# Nanobody design review: a Verrucomicrobiota thioesterase

The target is a thioesterase from Verrucomicrobiota.

Target sequence: MSLLKNIHAKFTTILQVRPDDIDMNKHVHSSRYLDYVLAARFDQMERCYKMPMQSFLDIGLSWYIKTSHIEFIRPLKINDHFSVTTNIESFYNKGVKIEFEINRKENNKICSKGFMDCSLIDINSGRSITIPDDIKKLYEI

Starting nanobody, numbered sequentially rather than by an antibody scheme: QVQLVESGGGLVQAGGSLRLSCAASGSLFRAELVGWYRQAPGKQRELVAAIVLRDILEYADSVKGRFTLSRDNAKNTVYLQMNSLKPEDTAVYYCNVVYDIEYWGQGTQVTVSS

Modelled complex:
Amino acid sequence: MSLLKNIHAKFTTILQVRPDDIDMNKHVHSSRYLDYVLAARFDQMERCYKMPMQSFLDIGLSWYIKTSHIEFIRPLKINDHFSVTTNIESFYNKGVKIEFEINRKENNKICSKGFMDCSLIDINSGRSITIPDDIKKLYEI
Amino acid sequence: QVQLVESGGGLVQAGGSLRLSCAASGSLFRAELVGWYRQAPGKQRELVAAIVLRDILEYADSVKGRFTLSRDNAKNTVYLQMNSLKPEDTAVYYCNVVYDIEYWGQGTQVTVSS
């Protein structure tokens, strides 16, 4: 259980299903859902946290997904607008667990949920690093 | 912290009109989504009308041609003009605004009597 759970806001990004996301059943391919979560996190890093992915790259760091868990509850369809809401669940020594939920805006029904475990990587060495306290502080909002 | 203040609900006869207002303490021009949902007793909350991604207007099929969503950026207020009201429009209407965080109003009751 994370002792810091009350300091991490749930941020929301609104996205639209793209034409190339659709399978033969006119539903979004299951493989696309993690892409939506990543797009939302990149948006939230810049818009909500004020520290876009490029800023990490500029100082030789990158975020890497180590594991993910995703549940498919209801399909998204062509022309759907949906929300991707994420929050940091907890930090641990070399990683962060990020929870997510995807909801169709037409009826606010949940379409997908899950989490990602991410590591901070030194780009030059390829090794994960201990997340510095000043980086953790950026996410205490 | 964004606050949403809804007003304009009430009792009206079928065929009548109401105008709902939702005043936001933050700039609505910056919102990712601004709109109205409704929930009738025993039913799921559903989209009525919204401005999505700052410029895409969406309306539920059941209200097209009767309801008009508009926004006054100077007053940070979104309006829902509801004309030709029907008893099936009876519901609690909720303002919904998404900035970085999703906000919901407390709801305003609209009751359409025969």

Every structure and effect on binding described here comes from computation, not experiment.

## 1. N96L, Y99W and D100L

In the binder's CDR3, Asn96 hydrogen-bonds to target Lys105, and the Tyr99 backbone to target Arg47. Asp100 rests against target Phe11 and Cys48 and pairs backbones with Thr12.

The design underperforms the starting nanobody in silico. The backbone pairing survives, but the other hydrogen bonds disappear, and Leu100 trades target Phe11 for Arg47. These losses may outweigh a new salt bridge from binder Glu32 to Arg47.

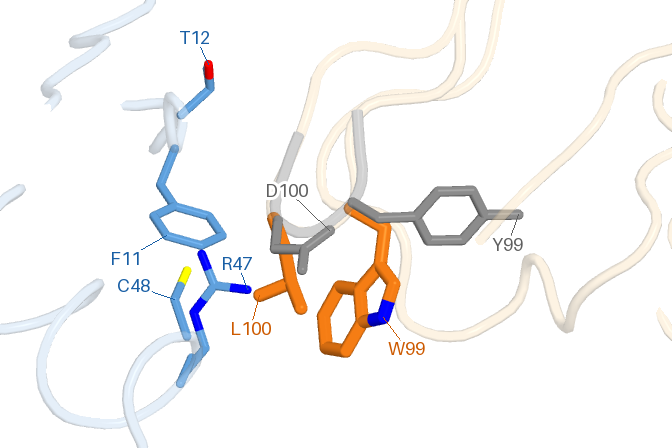
D100L and Y99W near target Phe11, Thr12, Arg47 and Cys48, with old side chains gray, new ones orange and target residues blue. These views use one predicted model apiece and draw its polar contacts as dashes; the text follows the consensus of the predictions, so the two can differ.

## 2. L33F

Leu33, in the binder's CDR1, lies against target Ile14 and Lys105.

The replacement is expected to help, and this design becomes the incumbent. Phe33 has the same partners, so its broader ring probably covers more of the isoleucine and the lysine's hydrocarbon stem.

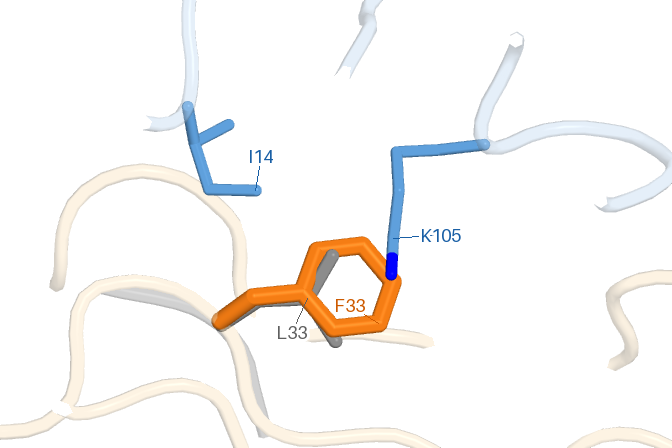
L33F beside target Ile14 and Lys105.

## 3. N96Y

Binder Asn96, which hydrogen-bonds to target Lys105, becomes a larger polar residue.

The replacement is predicted to be harmless but no improvement, and is not kept. Tyr96 retains the bond and adds packing against Lys105, while binder Trp104 loses contact with target Asn108. Gains and losses may cancel.

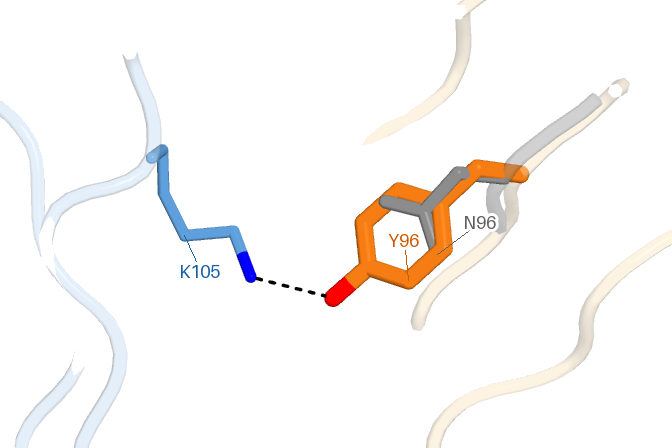
N96Y beside target Lys105.

## 4. E102N

Glu102, in CDR3, forms a salt bridge with target Lys105.

The modelled interaction is essentially unchanged, so the incumbent stays. Asn102 gives up the bridge and only grazes target Thr12, while binder Tyr37 and Glu58 gain packing against target Asn108 and His81, respectively. Either the bridge contributes little or these contacts compensate.

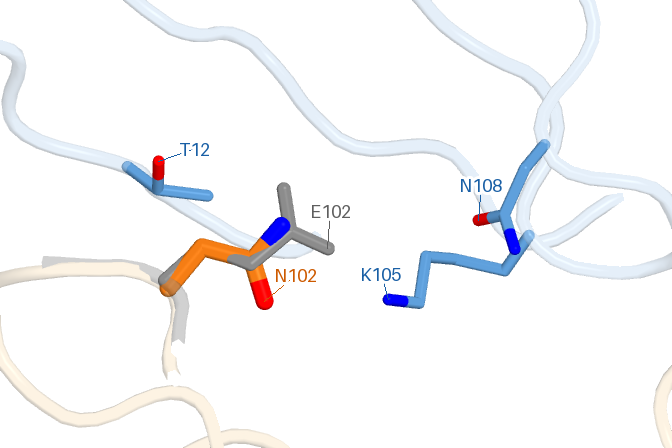
E102N with target Thr12, Lys105 and Asn108.

## 5. E32D

Glu32, in CDR1, leans on target Ile14 and Arg47. Aspartate keeps its charge on a shorter side chain.

In silico, the design performs about as well as the incumbent and is not adopted. Asp32 still meets Ile14 but no longer Arg47, suggesting that this packing against the arginine is dispensable.

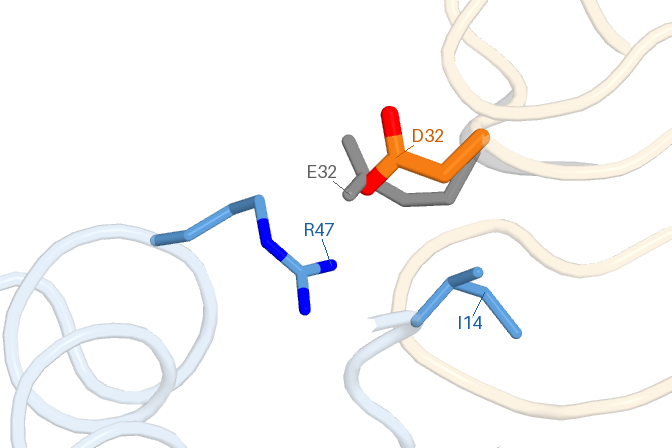
E32D near target Ile14 and Arg47.

## 6. E58R

This replacement reverses the charge of Glu58, a CDR2 residue hydrogen-bonded to target His81.

The modelled interaction gets much weaker, and Glu58 stays. Arg58 still bonds to His81 and even adds a salt bridge with target Glu106, so the contacts do not explain the loss. An extra charge pair is no guarantee of improvement.

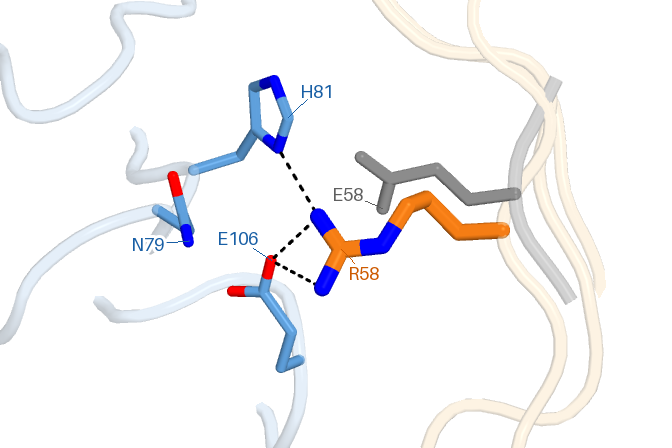
E58R with target Asn79, His81 and Glu106.

## 7. F33L, L53V and I56L

Binder Phe33 covers target Ile14 and Lys105. In CDR2, Leu53 also meets Ile14, while Ile56 only brushes target His81.

Together the replacements are expected to hurt badly. Leu33 keeps both partners, Val53 scarcely reaches Ile14, and Leu56 remains peripheral. Undoing design 2 probably explains part of the loss, and thinner coverage of Ile14 by valine may add to it.

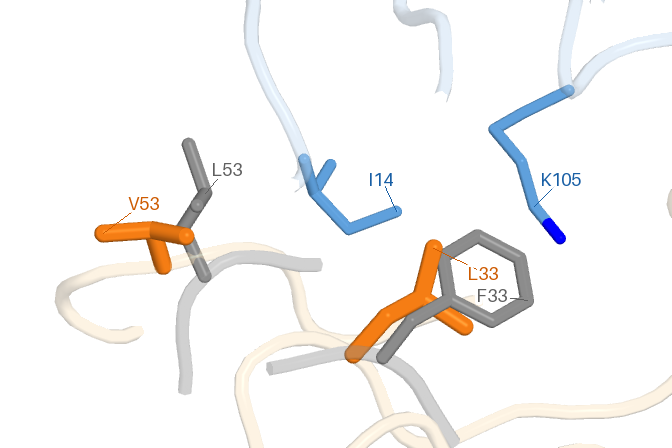
F33L and L53V beside target Ile14 and Lys105.

## 8. F33S, L53Y and V98M

Binder Phe33, Leu53 and Val98, one from each CDR, converge on target Ile14. Phe33 also touches target Lys105, and Val98 target Thr12.

The design greatly underperforms in silico and has no reliable placement on the target, so its contacts cannot be read. Removing the ring while enlarging its neighbours plausibly spoils the fit around Ile14.

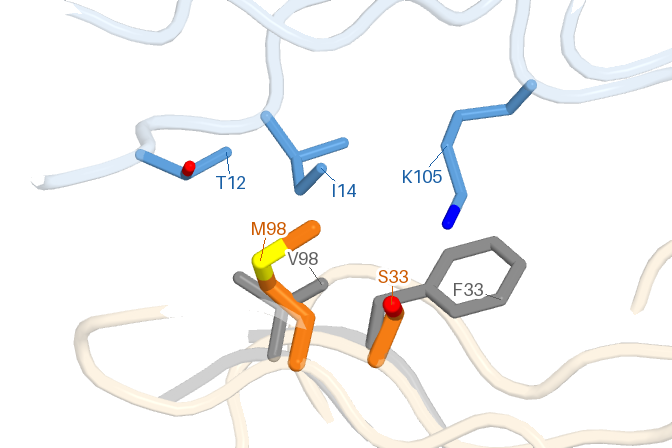
V98M and F33S with target Thr12, Ile14 and Lys105.

## 9. E32Q, F33R and V52I

Binder Glu32 touches target Ile14 and Arg47, and Phe33 touches target Ile14 and Lys105. Val52, in CDR2, sits against target His81.

The combination is predicted to be very harmful, and no dependable complex emerges. Arg33 is a reasonable suspect, since it would put positive charge beside a hydrophobic residue and a lysine, but its effect is not isolated.

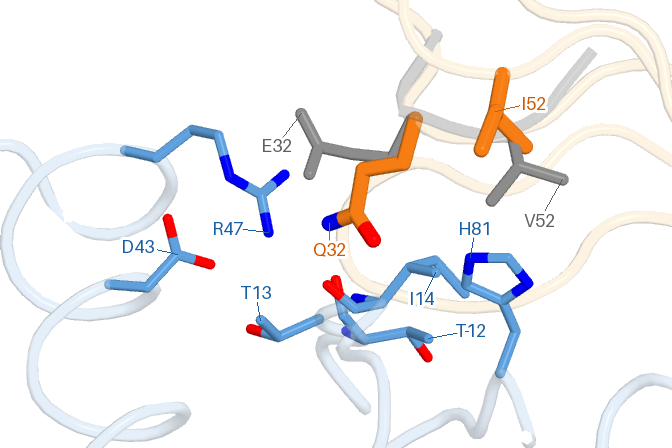
E32Q and V52I laid onto the incumbent's pose, near target Ile14, Asp43, Arg47 and His81.

## 10. D100T and E102F

Binder Asp100 contacts target Phe11, Cys48 and the Thr12 backbone, while binder Glu102 pairs with the charge of target Lys105.

The modelled interaction weakens sharply, leaving the binding geometry uncertain. Because design 4 tolerates losing the salt bridge, likelier causes are the bulky ring at 102, the branched threonine at 100, or both.

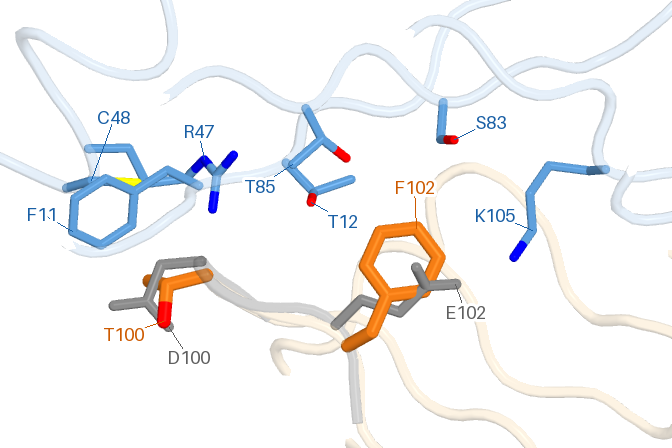
D100T and E102F with target Phe11, Thr12, Cys48 and Lys105.

## 11. I56L and V98K

Binder Ile56 makes glancing contact with target His81, and binder Val98 nestles against target Thr12 and Ile14.

This pair is expected to hurt severely, and the nanobody cannot be placed with confidence. A long, charged lysine probably suits the valine's site poorly, although a contribution from I56L cannot be excluded.

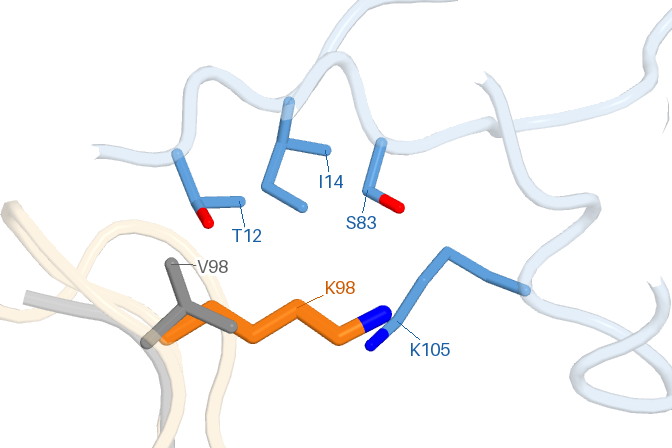
V98K laid onto the incumbent's pose, near target Thr12, Ile14, Ser83 and Lys105.

## 12. E32I, F33Q and I56L

Binder Glu32 and Phe33 share target Ile14 and reach target Arg47 and Lys105, respectively. Binder Ile56 skims target His81.

The design falls far below the incumbent in silico, with no trustworthy arrangement of the two chains. Exchanging the ring at 33 for a polar amide may cost hydrophobic packing, though the other replacements could also matter.

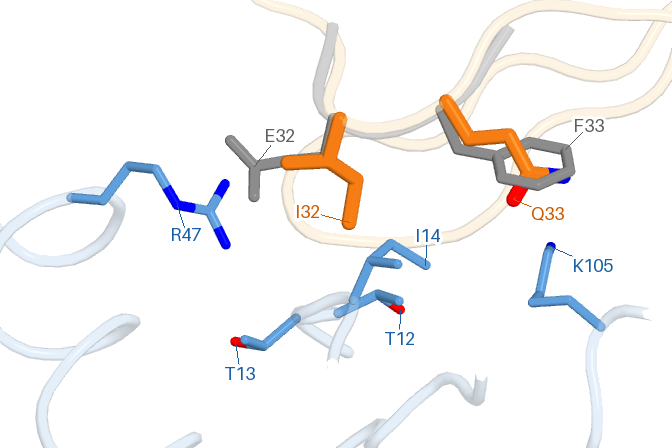
E32I and F33Q laid onto the incumbent's pose, near target Ile14, Arg47 and Lys105.

## 13. F33S, L53F and V98N

Binder Phe33, Leu53 and Val98, the group around target Ile14, are again replaced together.

The change is predicted to be highly harmful, and the complex is too uncertain to inspect. Two hydrophobic side chains become polar, and a ring at 53 apparently cannot make up for them.

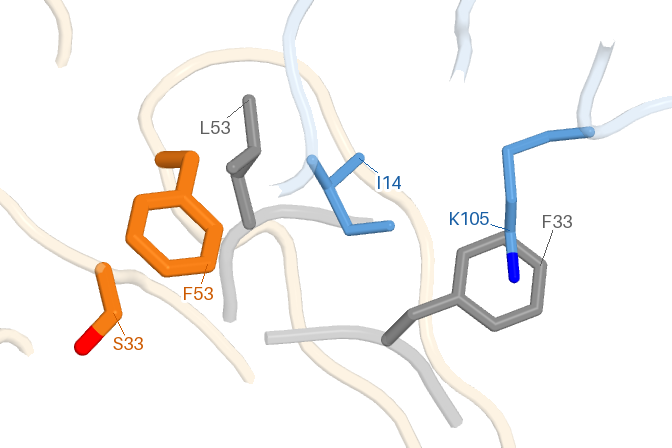
L53F and F33S beside target Ile14 and Lys105.

## 14. E32A and N96V

Binder Glu32 rests on target Ile14 and Arg47, and binder Asn96 hydrogen-bonds to target Lys105.

The modelled interaction becomes far weaker, with no well-defined binding mode. Alanine offers less packing surface, and valine's side chain cannot hydrogen-bond. A need for a polar group at 96 would fit designs 1 and 3 too, but no design removes that bond alone.

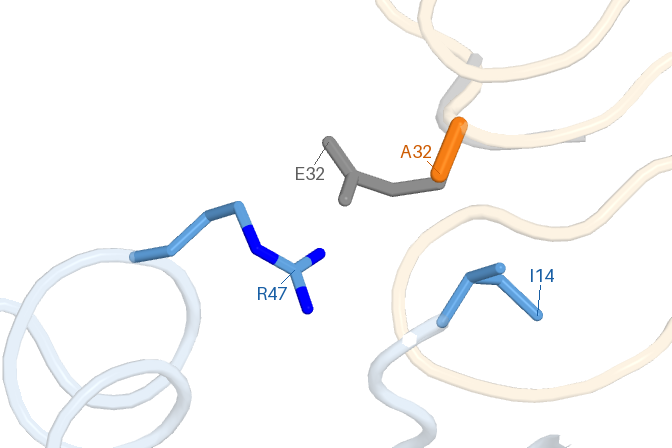
E32A laid onto the incumbent's pose, near target Ile14 and Arg47.

## 15. E32Q and R54G

Binder Glu32 touches target Ile14 and Arg47 and, in the starting model, lies near the like-charged target Asp43. Arg54, in CDR2, has no consistent partner on the target.

The design outperforms the incumbent in silico, and both replacements join L33F. Gln32 hydrogen-bonds to the target backbone at Thr12 and Ile14 and lies against Thr13 and Ile14, while Gly54 makes no stable contact.

A neutral amide can both donate and accept hydrogen bonds and may relieve repulsion from Asp43. Still, R54G could share the credit, and E32Q does not rescue design 9.

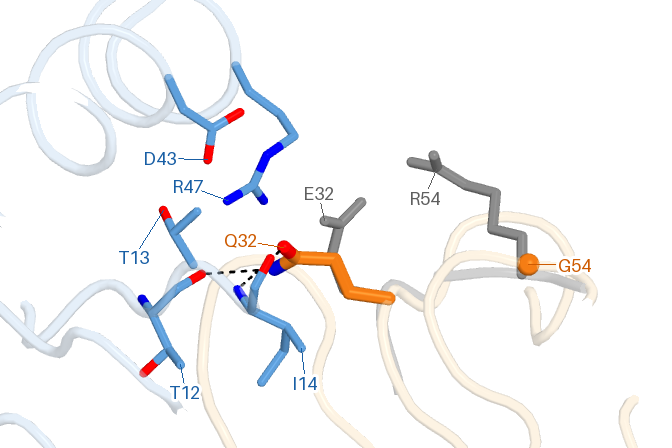
E32Q and R54G with target Thr12, Thr13, Ile14, Asp43 and Arg47.

## 16. Y99H, D100G and I101V

In CDR3, the Tyr99 backbone bonds to target Arg47. Asp100 touches target Phe11 and Cys48 and pairs backbones with Thr12, and binder Ile101 also meets Phe11.

The modelled interaction gets stronger, making this the incumbent. His99 only grazes Arg47, Gly100 keeps just the backbone bond, and Val101 stays on Phe11. Binder Gln32 gains packing against Arg47 but loses its bond to Thr12.

The contacts alone do not explain the gain. Glycine may ease the loop's geometry or remove an awkwardly placed charge, but the three effects cannot be separated.

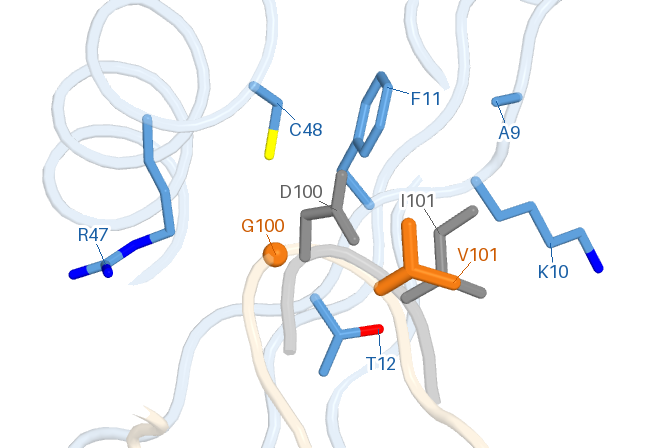
D100G and I101V near target Phe11, Thr12, Arg47 and Cys48.

## 17. E58M, V98Y and G100F

Binder Glu58 bonds to and rests against target His81. In CDR3, Val98 contacts target Thr12 and Ile14, and Gly100 pairs with the Thr12 backbone.

These replacements are expected to hurt greatly and are not kept. No convincing complex is predicted. Two large rings may crowd CDR3 away from the target strand, while methionine is a poor hydrogen-bond partner for His81.

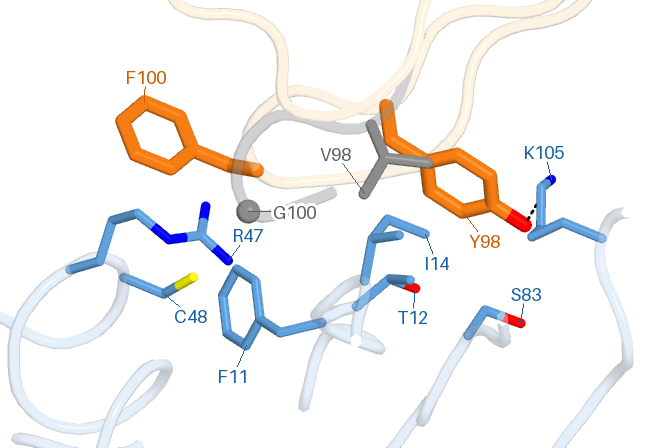
G100F and V98Y with target Phe11, Thr12, Ile14, Arg47 and Cys48.

## The final design and what the target wants

Design 16 is the best overall, carrying E32Q, L33F, R54G, Y99H, D100G and I101V. It far outperforms the starting nanobody in silico, and its interface is predicted with confidence.

Final sequence: QVQLVESGGGLVQAGGSLRLSCAASGSLFRAQFVGWYRQAPGKQRELVAAIVLGDILEYADSVKGRFTLSRDNAKNTVYLQMNSLKPEDTAVYYCNVVHGVEYWGQGTQVTVSS

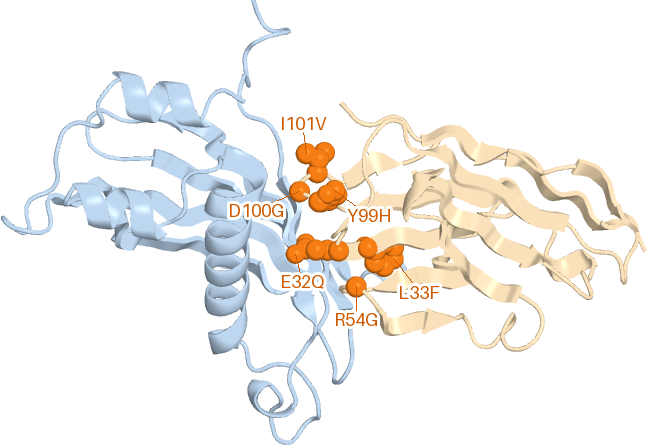
The final complex, with the target pale blue, the binder pale orange and side chains that differ from the start as orange spheres.

The predictions favor a hydrophobic cluster around target Ile14, formed by binder Phe33, Leu53 and Val98. The aromatic ring at 33 is the only improvement demonstrated in isolation. Beside it, the best designs place a neutral amide at 32 against the target backbone. CDR3 pairs with the backbone of target Thr12 and covers Phe11, roles that the small Gly100 and Val101 fill well.

Around this core, the predictions favor keeping a hydrogen-bonding side chain at 96 for target Lys105, and Val52 and Glu58 against target His81. The salt bridge from binder Glu102 appears optional. Framework residues Tyr37, Gln44, Leu47 and Trp104 engage the target loop from Lys105 to Lys109, though their preferences are untested.

The predictions argue against arginine at 58. Less directly, since the evidence comes from combined replacements, they also discourage polar or charged residues at 33 and 98, aliphatic residues at 96, and added bulk at 98, 100 and 102.